# Fitting a nanobody to a GYD domain-containing protein

The site on this GYD domain-containing protein poses a mixed chemical problem. A helix carries arginines and glutamates among glycines and aliphatic residues, and the neighbouring strands add aromatic rings and further charges. A binder has to cover the nonpolar surface while leaving each charge either paired or in water.

Target sequence: MPTFIMLTKIAPSFTRELLTVEELGREIGVRVRAHCPSVKWTAHYAILGPYDFMDIFEAKDQAEASEVALITSTVGGATTETWGGLPYEKFVEVAKDAAKP

Starting nanobody: QVQLVESGGGLVQAGGSLRLSCAASGSISSNYLRGWYRQAPGKQRELVAVISDSGASAYADSVEGRSTISSDNAKNTVYLQLSSLKPEDTAVYYCNAQPALGFGGFDNNDYWGQGTQVTVSS

The predicted pose of the binder on its target:
Amino acid sequence: MPTFIMLTKIAPSFTRELLTVEELGREIGVRVRAHCPSVKWTAHYAILGPYDFMDIFEAKDQAEASEVALITSTVGGATTETWGGLPYEKFVEVAKDAAKP
Amino acid sequence: QVQLVESGGGLVQAGGSLRLSCAASGSISSNYLRGWYRQAPGKQRELVAVISDSGASAYADSVEGRSTISSDNAKNTVYLQLSSLKPEDTAVYYCNAQPALGFGGFDNNDYWGQGTQVTVSS
């Protein structure tokens, strides 16, 4: 399955409502499991910089990955940026093929 | 080091009901989701229902309206009530506990039960 990297920025209003990131994670997790059945969550980090969290997951296709991003945005009032990822070994295979005459 | 043990499976006629139980032998973080999955022969394991520590729940489309997931935190046990059972519901049912998207801690272990057989006769 294709790999996706999602960066999440929590809305400023989130802290005023005294919501916890744990509650956000539980709500997102419940909805992703029900609506995005192919998703396999492989990494989750709180990160330094302009975004608050980075997640790596596998999904069936771009539509399923988009639904993960929409759930995340809806639940947390968050903004997300999602990248397609290609494992390095797969990238090397593609690069070798592209080099062929 | 958590063990999950399912009970309540068995043979039931179509239209009938069952209540599955999943007891945990150790402490599970509140950042874990508890869930039920099922696997029919020759098919991939699929979600049936999932519940959070706060009681938020969701269901697969195939069982929505015919199932209820609930928890008894004092007994460290999660239940799945299945009703209006169909032959298509025949499967091994597994309970699990897995981190909700990882917002809670360093422990990302998944825990699975051994499975309990549910057979629905026509």

All structures and effects on binding here are a prediction model's estimates, not measurements. Numbering runs sequentially along each chain and follows no antibody scheme. Each design is built on, and compared with, the best so far, called the template.

## 1. N31H/Q98V

By the model's reckoning, N31H/Q98V is a stronger binder than the starting nanobody, and it becomes the template. In CDR1, His31 keeps a hydrogen bond to target Arg26 but drops the one to Glu22. In CDR3, Val98 lies against target Arg33 without glutamine's hydrogen bond. The pose shifts and binder Asp53 gains a salt bridge to target Arg26, which may offset the lost bonds.

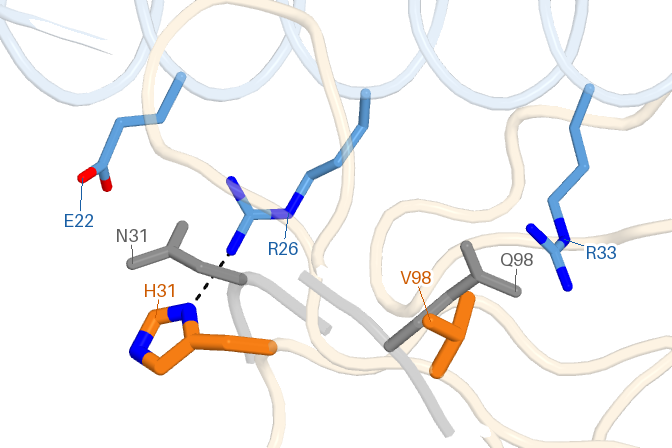
N31H/Q98V near target Glu22, Arg26 and Arg33, with old side chains gray, new ones orange and target residues blue. Each close-up shows one of several predicted models, with close polar atoms joined by dashes; a bond that most other predictions lack is treated as absent in the text.

## 2. N96Q/V98Q/G104Y

With N96Q/V98Q/G104Y installed, the binder is predicted to be far inferior. Gln98 recovers its hydrogen bond to target Arg33, but Gln96 loses the one asparagine makes. Gly104 grazes target Gly25 and Ile28, whereas tyrosine finds no stable contact, perhaps for lack of room.

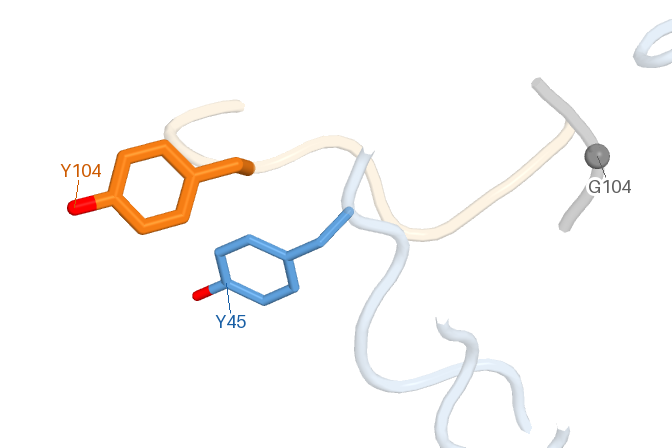
G104Y near target Tyr45, with the old binder overlaid on the new pose.

## 3. F103V/F106Y

Introducing F103V/F106Y impairs predicted binding. The template's Phe103 sits among target Ile10, Val21, Leu24, Ile28 and Phe53, while its Phe106 rests on target Val32 and Arg33. Neither replacement holds a contact and the pose moves, suggesting that CDR3 loses its hydrophobic grip.

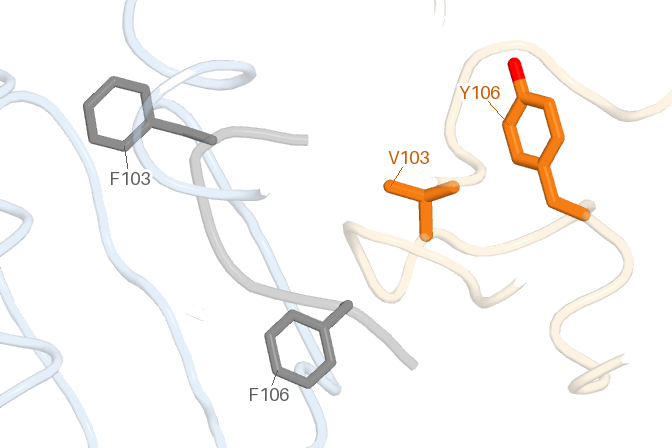
F103V/F106Y, with the old binder overlaid on the new pose and no target residue close enough to draw.

## 4. L33G/G105E/D110A

The model rates L33G/G105E/D110A a much weaker binder than the template. The changes remove Leu33, the CDR1 contact with target Gly29, and Asp110, the salt-bridge partner of target Arg33, and put a charge at a position near target Trp41. No reliable pose emerges, so the cause stays unresolved.

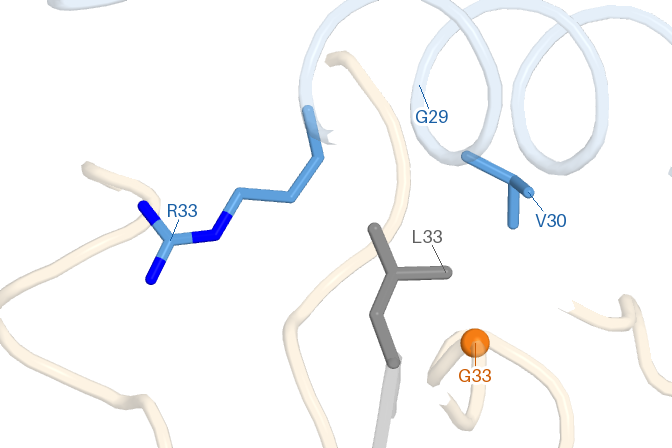
L33G near target Gly29, Val30 and Arg33.

## 5. F106Y

With F106Y alone, the binder is expected to be inferior. The ring leaves target Val32 and Arg33, the pose shifts, and binder Asn96 and Val98 also let go of that arginine. The added hydroxyl appears hard to accommodate in this version of the loop.

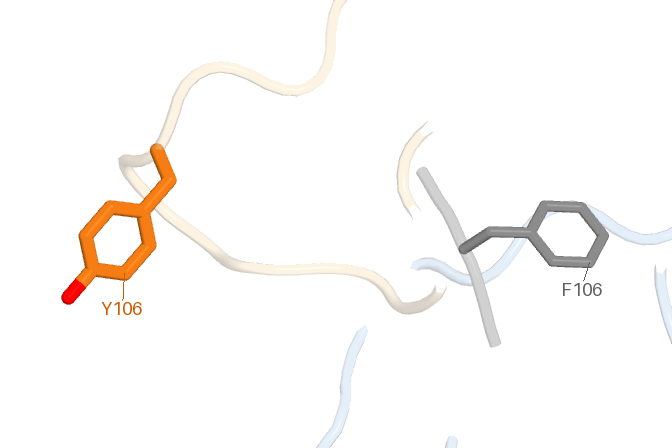
F106Y, with the old binder overlaid on the new pose and no target residue within drawing range.

## 6. D53S

Placing D53S in CDR2 weakens modelled binding. Aspartate forms a salt bridge with target Arg26, which the short, neutral serine only brushes. Losing the charge pair is the likely cost, along with the hydrogen bonds that binder His31 and Asn96 give up.

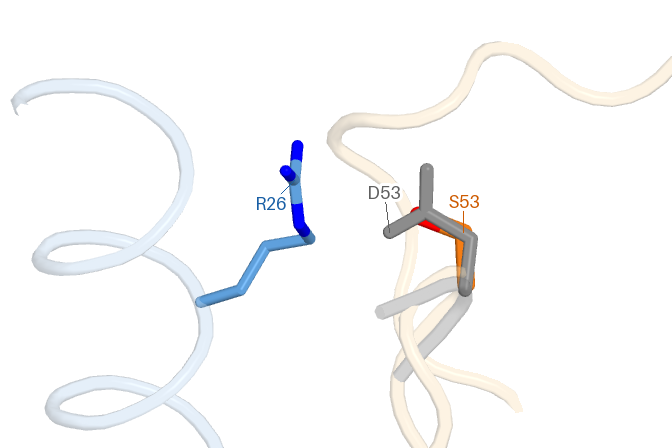
D53S beside target Arg26.

## 7. A100M

A100M is computed to bind more strongly and is carried forward. Alanine has no lasting contact at this CDR3 position, but methionine reaches target Arg26, plausibly covering the nonpolar stem of its side chain. Binder Ala58 also meets target Arg31, although binder His31 loses its hydrogen bond.

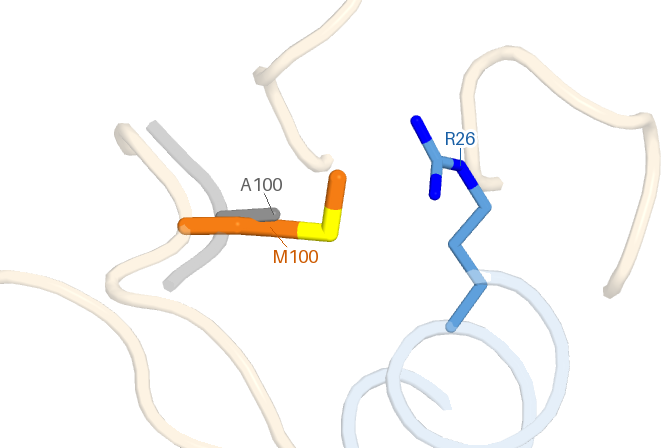
A100M beside target Arg26.

## 8. P99K/G104V/F106Y

With P99K/G104V/F106Y, the binder is predicted to be superior, and all three changes enter the template. Val104 turns glycine's glancing contacts into packing against target Gly25, Ile28, Trp41 and Asp55. Tyr106 trades target Val32 for Trp41 and keeps Arg33, while position 99 still has no regular partner. Since F106Y alone is unfavorable in design 5, its effect seems to depend on the surrounding loop.

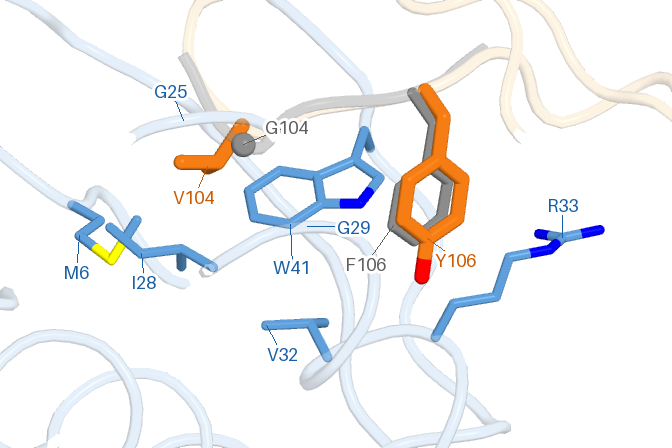
G104V/F106Y among target residues including Gly25, Ile28, Arg33 and Trp41.

## 9. V98N/F103L/V104A

Introducing V98N/F103L/V104A lowers predicted affinity. Leu103 retains only target Gly25 and Phe53 from phenylalanine's broad patch, and Ala104 falls short of target Trp41 and Asp55. Asn98 swaps packing for a hydrogen bond to target Arg33, apparently too little to compensate.

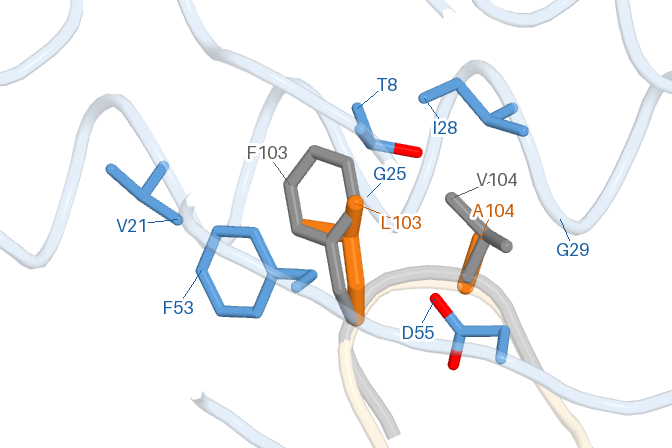
F103L/V104A among target residues including Gly25, Ile28, Phe53 and Asp55.

## 10. N96W/V98Q

By the model's estimate, N96W/V98Q is weaker than the template. The two positions exchange roles at target Arg33, with Trp96 now packing and Gln98 hydrogen bonding. Binder Asp110 loses its salt bridge to that arginine, possibly because the bulky indole disturbs the arrangement.

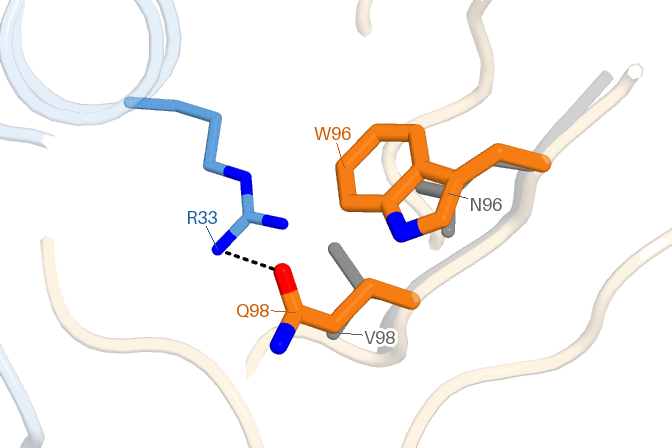
N96W/V98Q around target Arg33.

## 11. G105L/N108Y

With G105L/N108Y in place, the binder is expected to be far inferior. Leu105 presses on target Arg33 and Trp41, and Tyr108 keeps asparagine's contacts with target Lys40 and the Trp41 backbone while adding packing. However, binder Leu101, Phe103 and Tyr106 lose target His44, Ile10 and Arg33, respectively. The local gains seem to unseat the rest of CDR3.

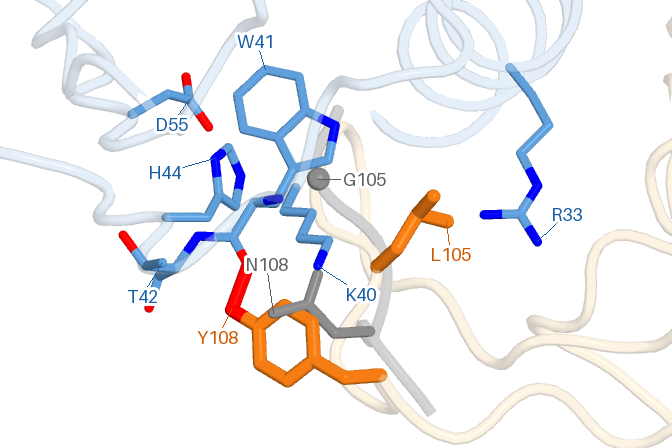
G105L/N108Y near target residues including Arg33, Lys40 and Trp41.

## 12. V50K/N96W/V104L

Adding V50K/N96W/V104L severely impairs predicted binding. The model cannot place this binder with confidence, so explanations are tentative. Lysine brings a charge where CDR2 meets target Val30, tryptophan replaces a hydrogen-bond partner of target Arg33, and leucine may overfill the space by target Ile28 and Trp41.

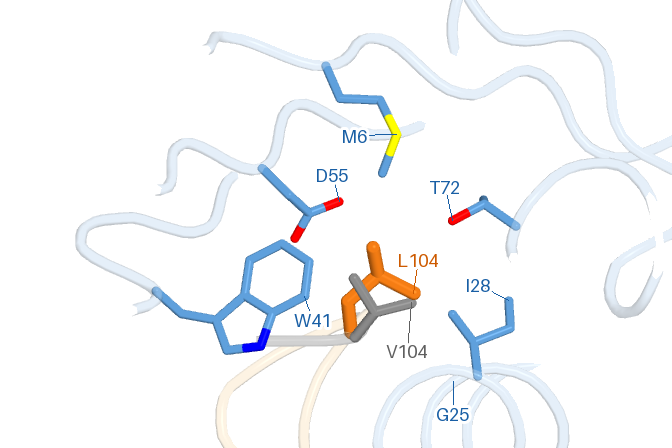
V104L near target residues including Gly25, Ile28, Trp41 and Asp55.

## 13. Y59M

The model finds Y59M about as good a binder as the template, which stays unchanged. Tyr59 in CDR2 only skims target Ala34 and His35, and methionine makes no persistent contact, so little appears to be at stake here.

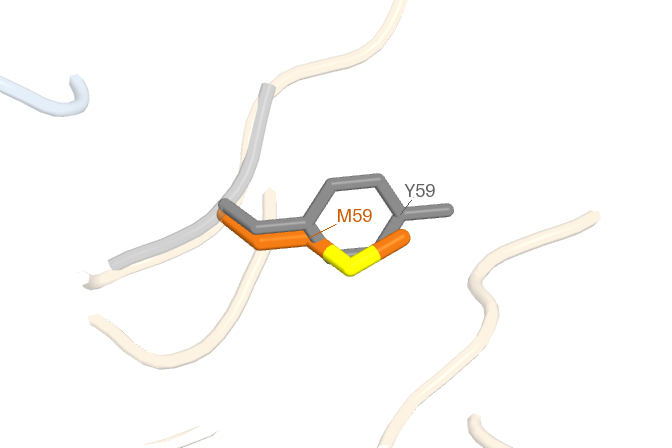
Y59M, with no target residue near enough to show.

## 14. G102V/G105P/D110S

With G102V/G105P/D110S, the binder is predicted to be much poorer. Val102 and Pro105 touch the target only lightly, as the glycines do, but probably restrict the loop's backbone. Ser110 gives up the salt bridge to target Arg33. Binder Asp107 takes it over, yet binder Asn96 and Val98 both lose that arginine.

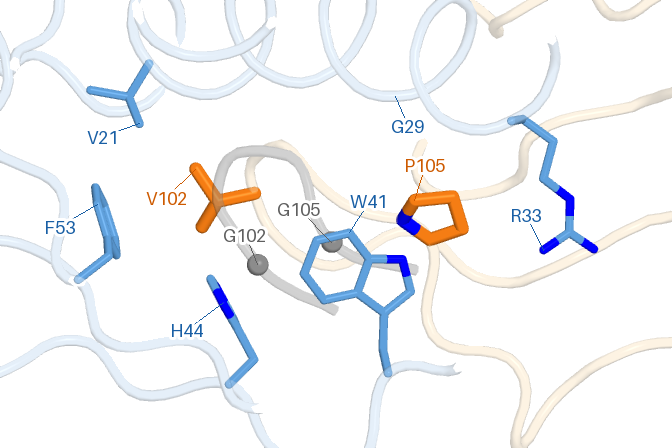
G102V/G105P near target Val21, Arg33, Trp41 and His44, with the old binder overlaid on the new pose.

## 15. L101Y/Y106Q

Introducing L101Y/Y106Q reduces computed binding. Tyr101 rests on target His44 as leucine does. Gln106 stays against target Trp41 but replaces ring packing on Arg33 with a hydrogen bond, while binder Asn96 loses its own. An aromatic face may suit the flat guanidinium group better than another amide.

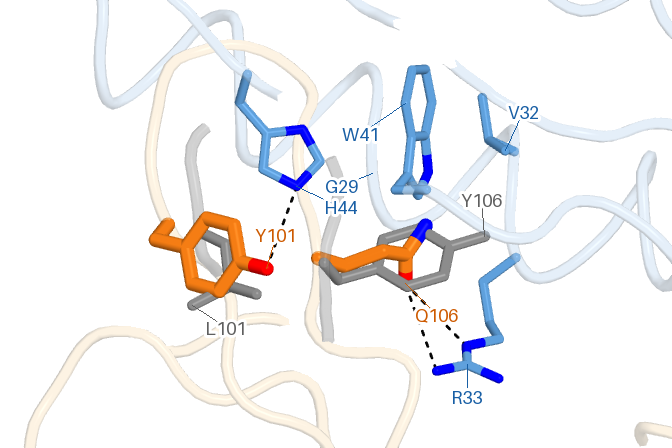
L101Y/Y106Q near target residues including Arg33, Trp41 and His44.

## 16. N96P/F103M/N108S

N96P/F103M/N108S is modelled as a far weaker binder. Pro96 cannot supply the side-chain hydrogen bond to target Arg33, and Ser108 loses the one to the backbone of target Trp41. Met103 keeps only target Val21 and Phe53. Several attachments loosen together, so no single change can be blamed.

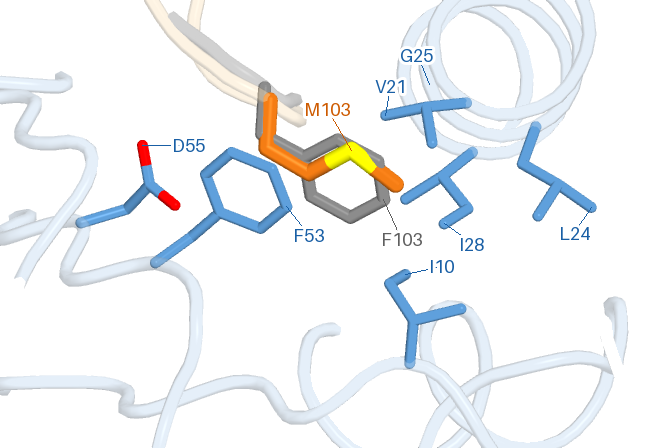
F103M among target residues including Ile10, Val21, Ile28 and Phe53.

## 17. H31R/F103R/N109Y

With H31R/F103R/N109Y installed, the binder is predicted to be superior and becomes the template. Binder Arg31 replaces histidine's faint contacts with a salt bridge to target Glu22, despite the like charge of target Arg26 nearby. Arg103 keeps only target Val21 and Phe53, and position 109 remains without a stable contact. The new charge pair is a plausible source of the gain, but it is not tested alone.

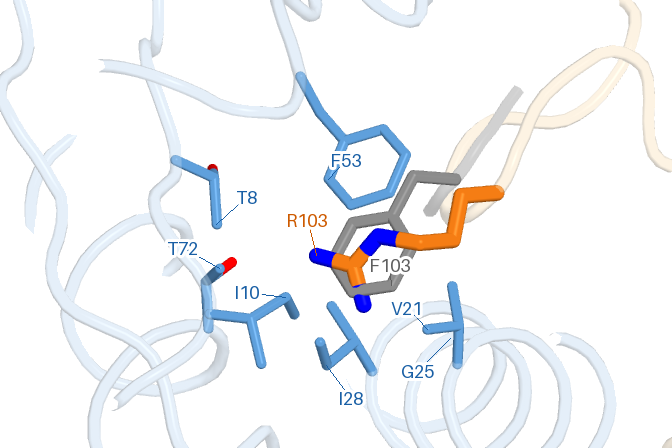
F103R among target residues including Ile10, Val21, Ile28 and Phe53.

## 18. R31K/A58T/G105Y

Bringing in R31K/A58T/G105Y sharply impairs predicted binding. Lys31 keeps the charge but loses the bridge to target Glu22, and Thr58 meets target Ala34 instead of Val30 and Arg31. Tyr105 adds packing on target Arg33 and Trp41 while binder Leu101 loses target His44, echoing the apparent loop displacement in design 11.

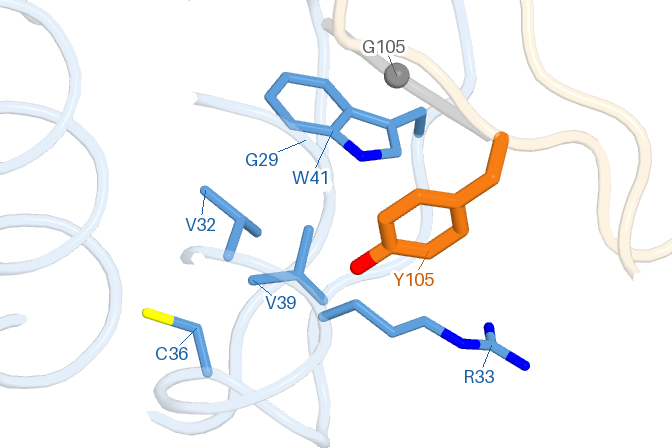
G105Y near target Val32, Arg33 and Trp41, with the old binder overlaid on the new pose.

## 19. D53H/R103F

By the model's reckoning, D53H/R103F binds about as well as the template, which is retained. Phe103 regains its broad hydrophobic patch, including target Ile10, Leu24 and Ile28, while His53 loses the salt bridge to target Arg26. The two effects may cancel.

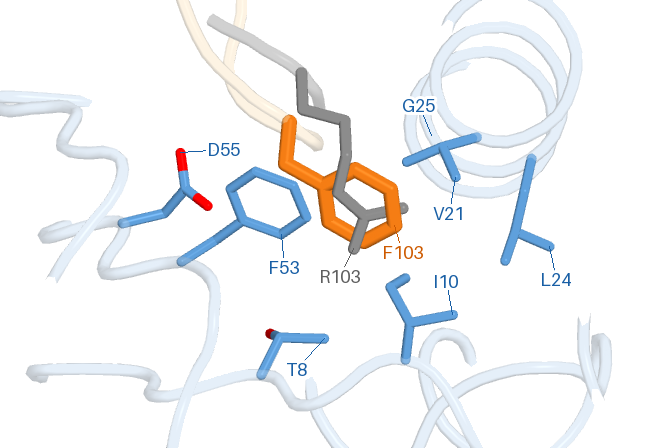
R103F among target residues including Ile10, Val21, Leu24 and Phe53.

## The resulting binder

Design 17 is the best overall, with a confidently modelled interface and far better predicted binding than the start. It carries N31R/Q98V/P99K/A100M/F103R/G104V/F106Y/N109Y.

Final sequence: QVQLVESGGGLVQAGGSLRLSCAASGSISSRYLRGWYRQAPGKQRELVAVISDSGASAYADSVEGRSTISSDNAKNTVYLQLSSLKPEDTAVYYCNAVKMLGRVGYDNYDYWGQGTQVTVSS

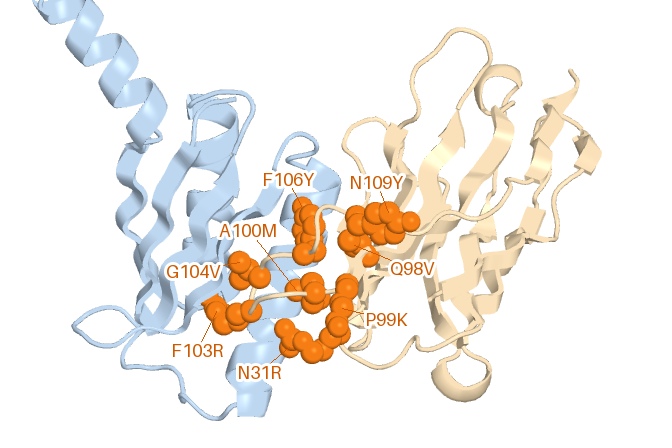
The final complex, with the target pale blue, the binder pale orange and side chains that differ from the start as orange spheres.

## What this target wants

The predictions favor partners for the helix's charges: binder Arg31 for target Glu22, and binder Asp53 for target Arg26. Target Arg33 is best served by a mixed group of binder residues, with a salt bridge from Asp110, hydrogen bonds from Asn96 and framework Tyr37, and packing from Val98 and Tyr106. Methionine is favored over alanine at binder position 100, although its contact does not persist in the final model.

Toward the strands, the predictions favor a compact hydrophobe at binder position 104, an aromatic ring at 106 and asparagine at 108, all engaging target Trp41. Binder position 103 accepts phenylalanine or arginine against target Val21 and Phe53.

They disfavor replacing binder Gly105, Asn96 or Asp110, or going larger than valine at 104, although this evidence comes from combined changes. Extra bulk appears to be a poor trade whenever it pulls the rest of CDR3 off its contacts.